The target is a MerR family transcriptional regulator from Alphaproteobacteria, or possibly one domain of it. The site is mostly helical, with hydrophobic side chains set among charged and polar ones.

Target sequence: MITLDDLVHRHQRLTVTRIEAWIERGLLRPVDVQGAAQGGDLCCGFTPVDAARVSLLYELSEDLSFDDESLETVVDLIDQVHGLRHQIGTLAQAIAQQSEDVQRAIAAAVKTIEAGRR

Starting antibody Fv: VH: EVQLVESGGGLVQPGRSLRLSCAASGFTLLLAVIHWARQVPGKGLEWVSGIDPLFGETEYADSVKGRFAMSRDNAKNSLYLEMNSLRTEDTALYYCAKDAEDILGPRYSGMDVWGQGTTVTVSS VL: DIQMTQSPSSLSASVGDRVTITCRASQSVLDFLSWYQQKPGKAPKLLINSASDLQSGVPPWFSGSGSGTDFTLTISSLQPEDFATYYCQQSLNDTLTFGQGTKVEIK

Modelled complex:
Amino acid sequence: MITLDDLVHRHQRLTVTRIEAWIERGLLRPVDVQGAAQGGDLCCGFTPVDAARVSLLYELSEDLSFDDESLETVVDLIDQVHGLRHQIGTLAQAIAQQSEDVQRAIAAAVKTIEAGRR
Amino acid sequence: EVQLVESGGGLVQPGRSLRLSCAASGFTLLLAVIHWARQVPGKGLEWVSGIDPLFGETEYADSVKGRFAMSRDNAKNSLYLEMNSLRTEDTALYYCAKDAEDILGPRYSGMDVWGQGTTVTVSS
Amino acid sequence: DIQMTQSPSSLSASVGDRVTITCRASQSVLDFLSWYQQKPGKAPKLLINSASDLQSGVPPWFSGSGSGTDFTLTISSLQPEDFATYYCQQSLNDTLTFGQGTKVEIK
């Protein structure tokens, strides 16, 4: 688990207040520390995925000057793109497991569909 | 302007650990797919591991799975390869490399930016 | 893992020759296939992505073709700077694999 203090020290201009604001808005959802008392403000832990999300939020807010409302929209869109990218990869792997005839038929169909949209 | 620089290589005894570093400049590490690859002098290339952007998902070659771990430090725009339980067959020149795709492209593709490499020698 | 087998493992050629290197995958990789050039003491250089997409700054006498399991890198007129080792690499799966390499030497 990564502590709140560790996250803050990873980015020059990141503050505890900023992370807390993101949690309040639902942009970041840290995991409660297993078995820890719920009375402490510092009981929450952060996974490596949470740390990567903090880095994304930091880059968007600090480097691109996104306000919190814009962050919500952009992060949702990036999450959707990432999910679609994963789905496409899974589909490609499934297609590669089919016969050569099926693979060629799919490739030909894709070309026809793309040509029709041009 | 896009660069990757490896460091941390050296001579180490079998069974010991070593940490390699990869410093990135000219691009945002958070949105990039980064790999480690290695090459025994006079031999071919071998993929070692990769780390995805945002979610931090890592994948490893079977030869290193369970012994090597990748991590990222976005504040330093750097990646690390923790190599544990080293074996003589891990002796190689280690490269970090940027995948040509990012979060907006296919999951993996070819590697269009490579570092100069850092040498790891595992020997008694 | 998807195994990538290159042929030949080495060849000798003269400047101006047409050189053909093949790469066979143990199972289909669709067009998720890349080609690299590596000169001694240097990092690999990506030449071709997606089986046939020539990368920026790569000379026009390089080309790639194929899909599925069989792929070809062609050097239409070999130049002095093209003597190097060439690798293919698949990227269909979550794990990447390289071919064993093809060394192109001066005759």

Residues are numbered sequentially along each chain. Binder residues carry VH or VL, and all others belong to the target. Every structure and binding effect described here comes from computation, with nothing measured.

At the start, VH CDR-H1 and CDR-H2 lie against Leu56, Ile78 and His82, while the CDR-H3 backbone hydrogen-bonds to Arg85. VL covers the stretch from Ala92 to Gln103. Each step is made on, and compared with, the best design so far, called the incumbent.

## Step 1: Two VH loops

What happens on changing VH Leu54 to Met, VH Asp102 to Thr and VH Gly105 to Tyr? The combination is computed to be unfavorable.

In the incumbent, VH Leu54 rests on Ile78, and the other two positions hydrogen-bond to Arg85 through their backbones. The variant cannot be placed reliably, so its contacts are unknown. Replacing glycine may restrict the loop's shape.

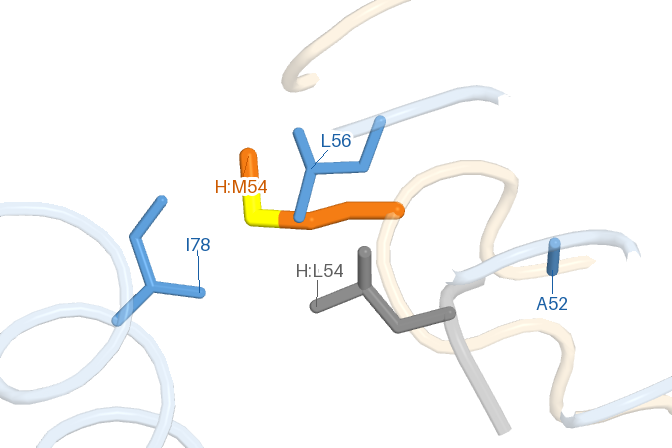
VH Leu54 to Met beside Ala52, Leu56 and Ile78, with the old side chain gray, the new one orange and target residues blue. In every panel, a dashed line is a polar contact in that particular model; some don't hold up in repeat predictions, and the text doesn't count them.

## Step 2: Arginines and an alanine

How does the binder take VH Leu31 to Arg, VH Pro53 to Arg and VL Ser28 to Ala? By the score, the result is far inferior.

VH Leu31 has no steady contact beforehand, and VH Pro53 only grazes His82. VL Ser28 sits on Ala96 and hydrogen-bonds to Gln103, which alanine's side chain cannot do. No dependable pose emerges to show which change matters.

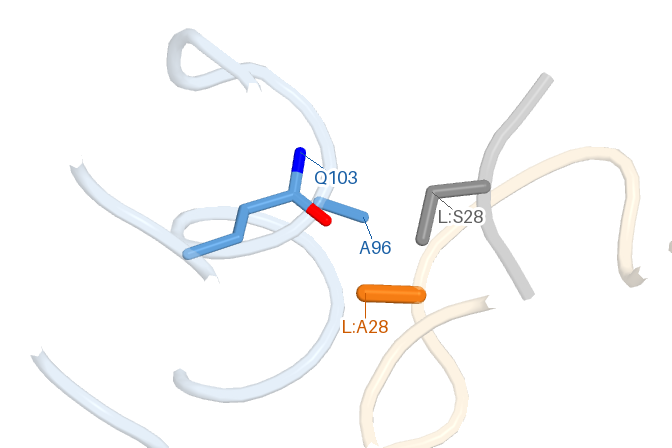
VL Ser28 to Ala, with Ala96 and Gln103.

## Step 3: Larger CDR-H3 side chains

What about VH Asp102 to Tyr with VH Gly105 to Arg? This pair is expected to hurt.

Both original residues meet Arg85 through the backbone, and the variant's placement is uncertain. Removing an acid and adding a base near a target arginine could be electrostatically costly.

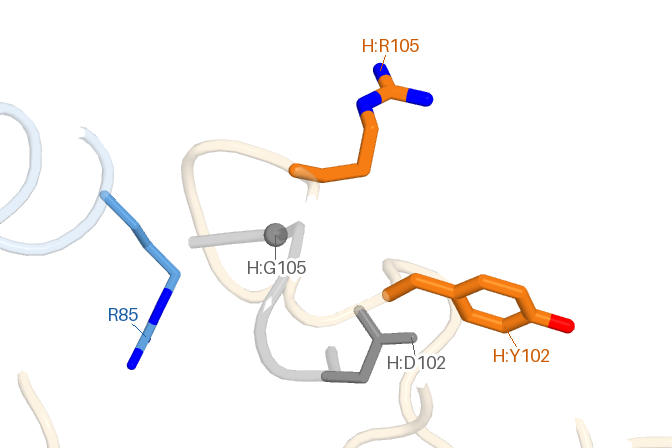
VH Gly105 to Arg and VH Asp102 to Tyr, near Arg85.

## Step 4: One substitution per chain

Where do VH Thr28 to Arg and VL Asn93 to Thr lead? Together they are computed to be favorable, and both enter the incumbent.

VH Arg28 just reaches Leu64, where threonine made no steady contact. VL position 93 brushes Gln93 before and after. Elsewhere, VH Phe55 picks up Asp79 and VL Leu92 loses Ala96. These small shifts do not clearly explain the gain.

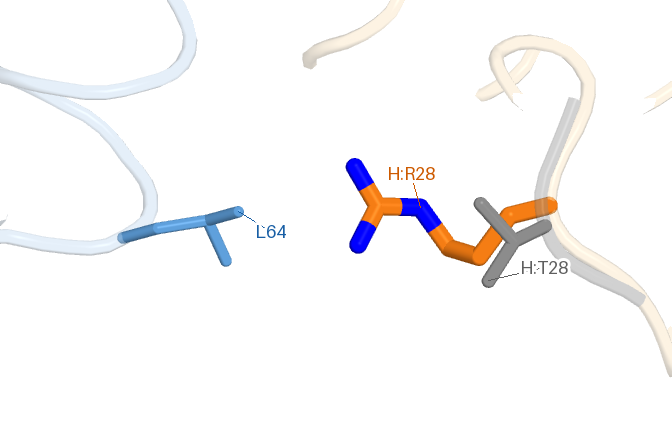
VH Thr28 to Arg near Leu64, with the old binder laid onto the new pose.

## Step 5: Moving charges

What follows from VH Arg28 to Thr, VH Pro106 to Glu and VL Asp94 to Leu? The set is expected to hurt badly.

It gives up the arginine next to Leu64, replaces a proline whose backbone bonds to Arg85, and removes an acid lightly touching Gln93. Losing proline's rigidity might unsettle CDR-H3, but without a trustworthy pose the cause stays open.

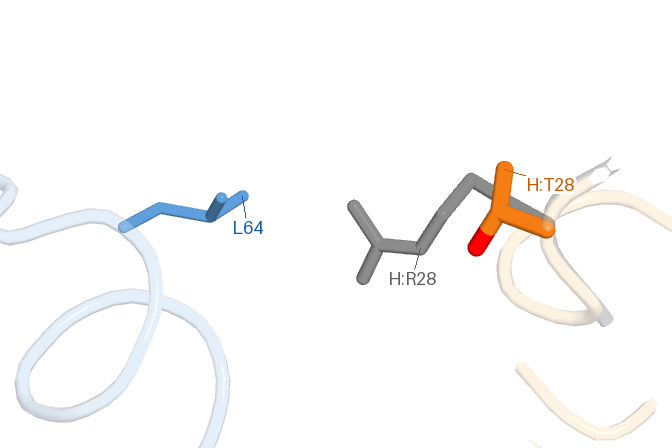
VH Arg28 to Thr near Leu64, with the variant laid onto the earlier design's pose.

## Step 6: Polar side chains

How do VH Phe55 to Tyr, VH Glu57 to Thr and VL Ser28 to Asn compare? They are inferior to the incumbent by the score.

VH Phe55 lies against Asp79 and His82. Tyrosine keeps His82, adds Ala52, Arg53, Leu56 and Ile78, and hydrogen-bonds to Arg53 and Asp79. VL Asn28 preserves serine's contacts. The shorter VH Thr57, however, loses glutamate's hydrogen bond to His82, which may outweigh the added packing.

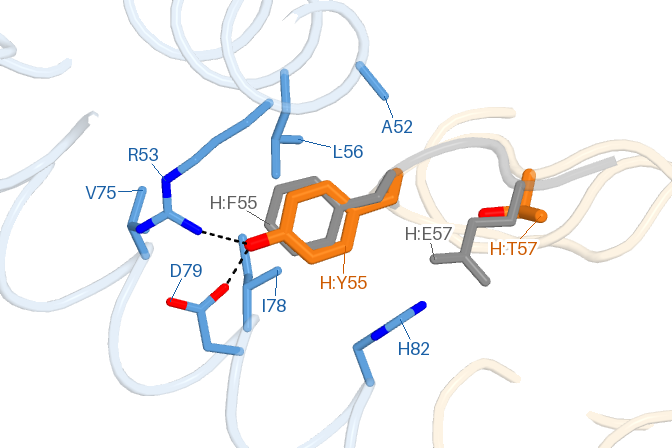
VH Phe55 to Tyr and VH Glu57 to Thr, among Ala52, Arg53, Leu56, Ile78, Asp79 and His82.

## Step 7: A charge reversal

What comes of VH Leu54 to Val, VH Arg107 to Glu and VL Ser28 to Arg? The trio is computed to be strongly unfavorable.

The original residues contact Ile78, Arg85 and Ala96/Gln103, respectively. An acid near Arg85 sounds attractive, but VH Arg107 makes its hydrogen bond through the backbone, so the side chain need not point at that partner. The variant's pose is too uncertain to tell.

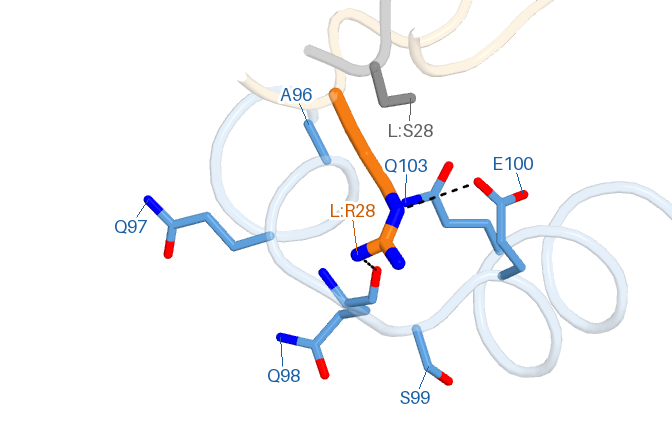
VL Ser28 to Arg, with Ala96, Gln97, Glu100 and Gln103.

## Step 8: Nonpolar VH substitutions

What is the effect of VH Leu31 to Phe, VH Leu54 to Ala and VH Arg107 to Val? They are expected to help, and all three are carried forward.

VH Phe31 settles against Leu56, which leucine did not steadily reach. VH Ala54 gives up Ile78 and only skims Ala52. VH Val107 retains the backbone bond to Arg85 and now packs against it too. New hydrophobic contact and less positive charge near Arg85 could both contribute.

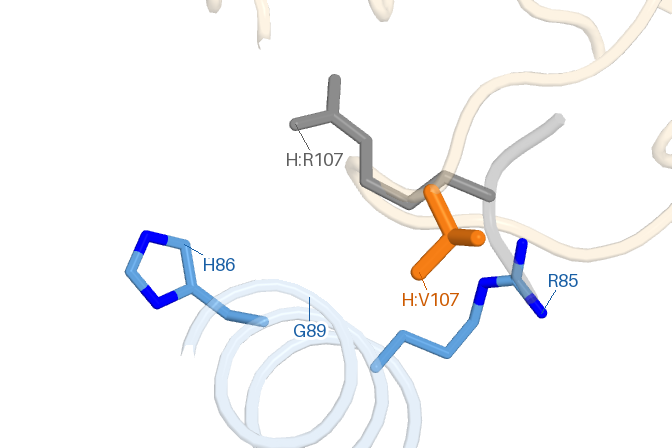
VH Arg107 to Val, with Arg85, His86 and Gly89.

## Step 9: All three VH loops

How does the design fare with VH Phe31 to Thr, VH Glu57 to Ser and VH Ile103 to Leu? It comes out inferior by the score.

VH Thr31 loses the Leu56 contact, and VH Ser57 no longer hydrogen-bonds to His82. VH position 103 shifts from Arg85 to Val81. As in step 6, a shorter side chain at VH 57 accompanies a setback, suggesting that glutamate's reach matters.

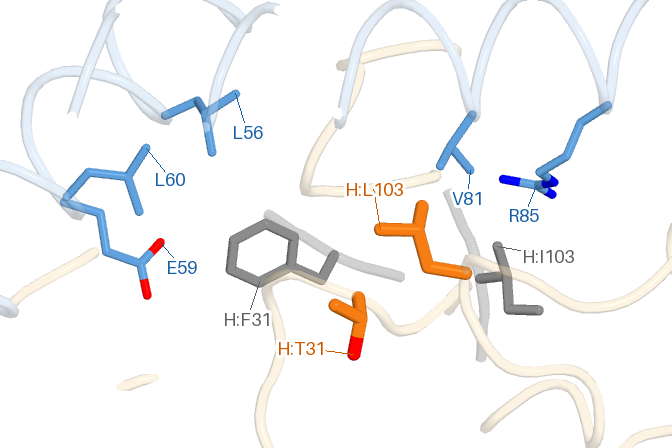
VH Ile103 to Leu and VH Phe31 to Thr, with Leu56, Glu59, Leu60, Val81 and Arg85.

## Step 10: Changing side-chain size

What do VH Leu30 to Val, VH Ile103 to Phe and VH Gly105 to Ser do? They are expected to hurt considerably.

VH Val30 keeps Leu56 and Glu59. VH Phe103 trades Arg85 for Ile78, and VH Ser105 stays faintly in touch with Arg85 but leaves His82. Meanwhile, VH Asp52 gains a salt bridge to Arg85 and VH Pro106 meets Ile88. These contacts do not account for so large a drop.

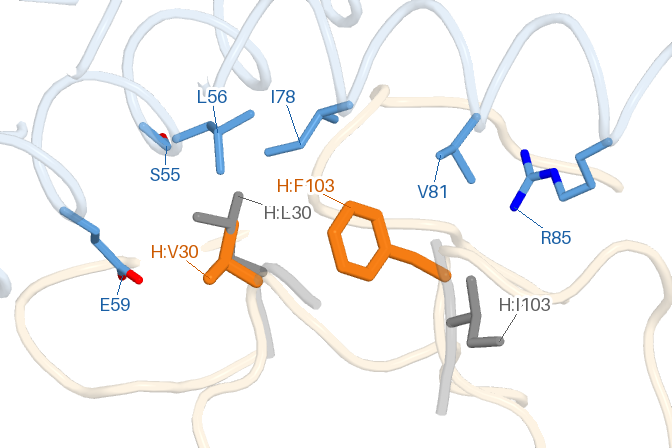
VH Leu30 to Val and VH Ile103 to Phe, with Leu56, Glu59, Ile78, Val81 and Arg85.

## Step 11: Small polar residues

What if VH Gly105 to Ser is paired with VL Thr93 to Asn? The pairing is computed to be unfavorable.

VH Ser105 again drops glycine's slight contact with His82, while VL position 93 still only brushes Gln93. The VH Asp52 salt bridge and the VH Pro106 contact with Ile88 reappear. The loop may prefer glycine's flexibility, but undoing a step 4 substitution could also be responsible.

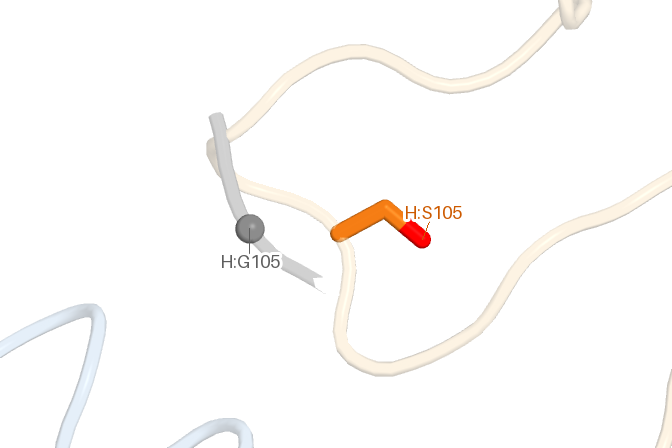
VH Gly105 to Ser, with the old binder laid onto the new pose and no target residue close enough to draw.

## Step 12: Two prolines and a leucine

How do VH Leu30 to Ala, VH Pro53 to Val and VH Pro106 to Leu turn out? The variant is superior by the score and becomes the incumbent.

VH Ala30 keeps Glu59 but releases Leu56, which VH Ala54 now contacts. VH Val53, like the proline, hardly touches Ala52. VH position 106 moves from Arg85 and His86 to Ile88, a natural partner for leucine. VH Ile103 gains Ile78, and VH Asp52 forms its salt bridge to Arg85. That bridge also appeared in two rejected variants, so better hydrophobic fit may be part of the explanation.

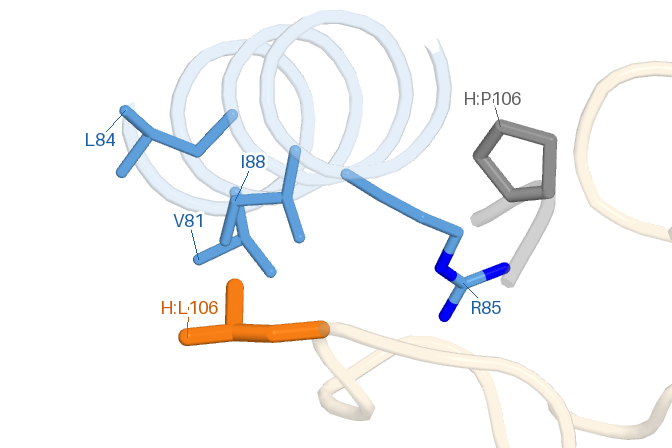
VH Pro106 to Leu, with Val81, Leu84, Arg85 and Ile88, and the old binder laid onto the new pose.

## Step 13: An acid and a leucine

What results from VH Phe55 to Asp and VH Val107 to Leu? This is computed to be highly unfavorable.

VH Asp55 holds His82 but loses Ile78, a poor partner for a charged group. VH Leu107 leans on Ile88, where valine only grazed Arg85 and Ile88. Farther away, VH Phe31 loses Leu56, Leu60 and Leu64, and this wider loss of hydrophobic packing probably contributes.

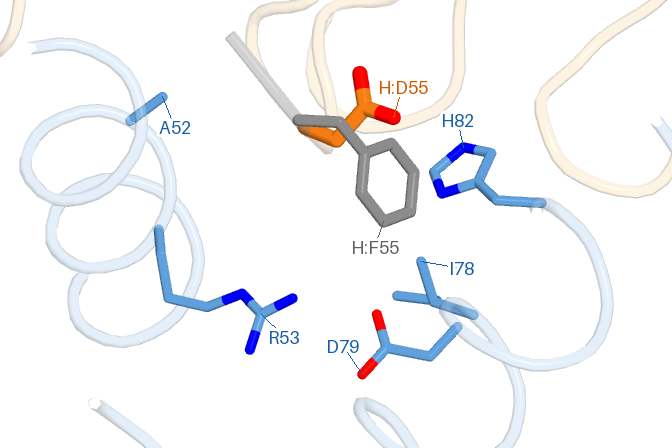
VH Phe55 to Asp, with Ala52, Arg53, Ile78, Asp79 and His82.

## Step 14: Two tryptophans

What about VH Asp52 to Trp and VH Leu106 to Trp? The substitutions are expected to hurt.

VH Trp52 lies against Arg85 but cannot replace aspartate's salt bridge. VH Trp106 contacts Ile88, as leucine already did, and VL Leu30 loses Ile95. The extra bulk seems not to repay the lost charge pairing.

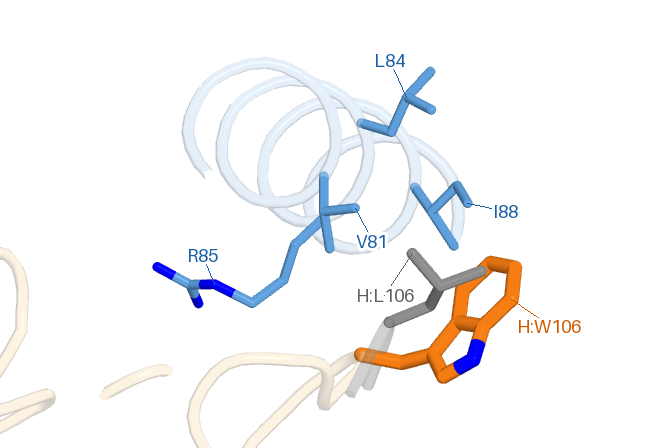
VH Leu106 to Trp, with Val81, Leu84, Arg85 and Ile88.

## What the target wants

The best design is the step 12 incumbent, which also carries the substitutions from steps 4 and 8. It is far superior to the start by the score, though its predicted interface is only moderately confident.

Final sequence: VH: EVQLVESGGGLVQPGRSLRLSCAASGFRLAFAVIHWARQVPGKGLEWVSGIDVAFGETEYADSVKGRFAMSRDNAKNSLYLEMNSLRTEDTALYYCAKDAEDILGLVYSGMDVWGQGTTVTVSS VL: DIQMTQSPSSLSASVGDRVTITCRASQSVLDFLSWYQQKPGKAPKLLINSASDLQSGVPPWFSGSGSGTDFTLTISSLQPEDFATYYCQQSLTDTLTFGQGTKVEIK

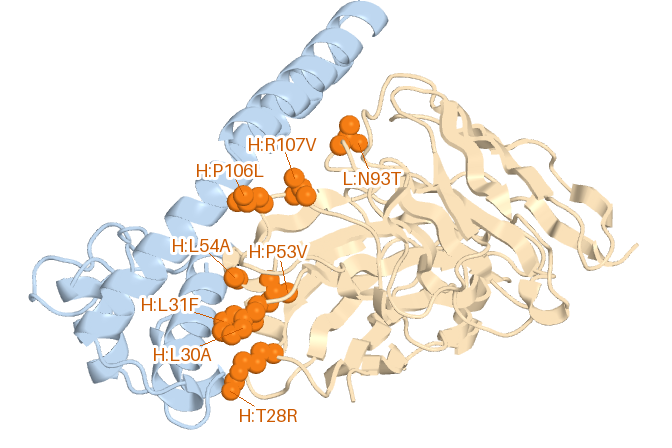
The final complex, with the target pale blue, the binder pale orange and side chains that differ from the start as orange spheres.

Because substitutions always came in groups, preferences at single positions remain inferences. The predictions favor aromatic VH Phe31 over Leu56, Leu60 and Leu64, with small VH Ala30 and VH Ala54 nearby. At that patch's edge, VH Arg28 forms salt bridges to Glu59 and Asp63. Nonpolar VH Phe55 and VH Ile103 cover Ile78, and VH Leu106 meets Ile88.

Arg85 is the polar center. The models surround it with acidic VH Asp52, VH Tyr108 and the backbone of VH Asp102 and VH Gly105. Beside it, VH Glu57 reaches His82 and His86. VL Leu30, VL Phe32 and VL Leu92 supply hydrophobic cover around Ala92, while VL Ser28 hydrogen-bonds to Gln103.

The predictions weigh against shortening VH Glu57, replacing VH Gly105 or VL Ser28, putting charged or polar residues at VH 31 or 55, and trading the Arg85 salt bridge for bulk. They favor side chains matched to their neighbors in size and chemistry over simply adding contacts.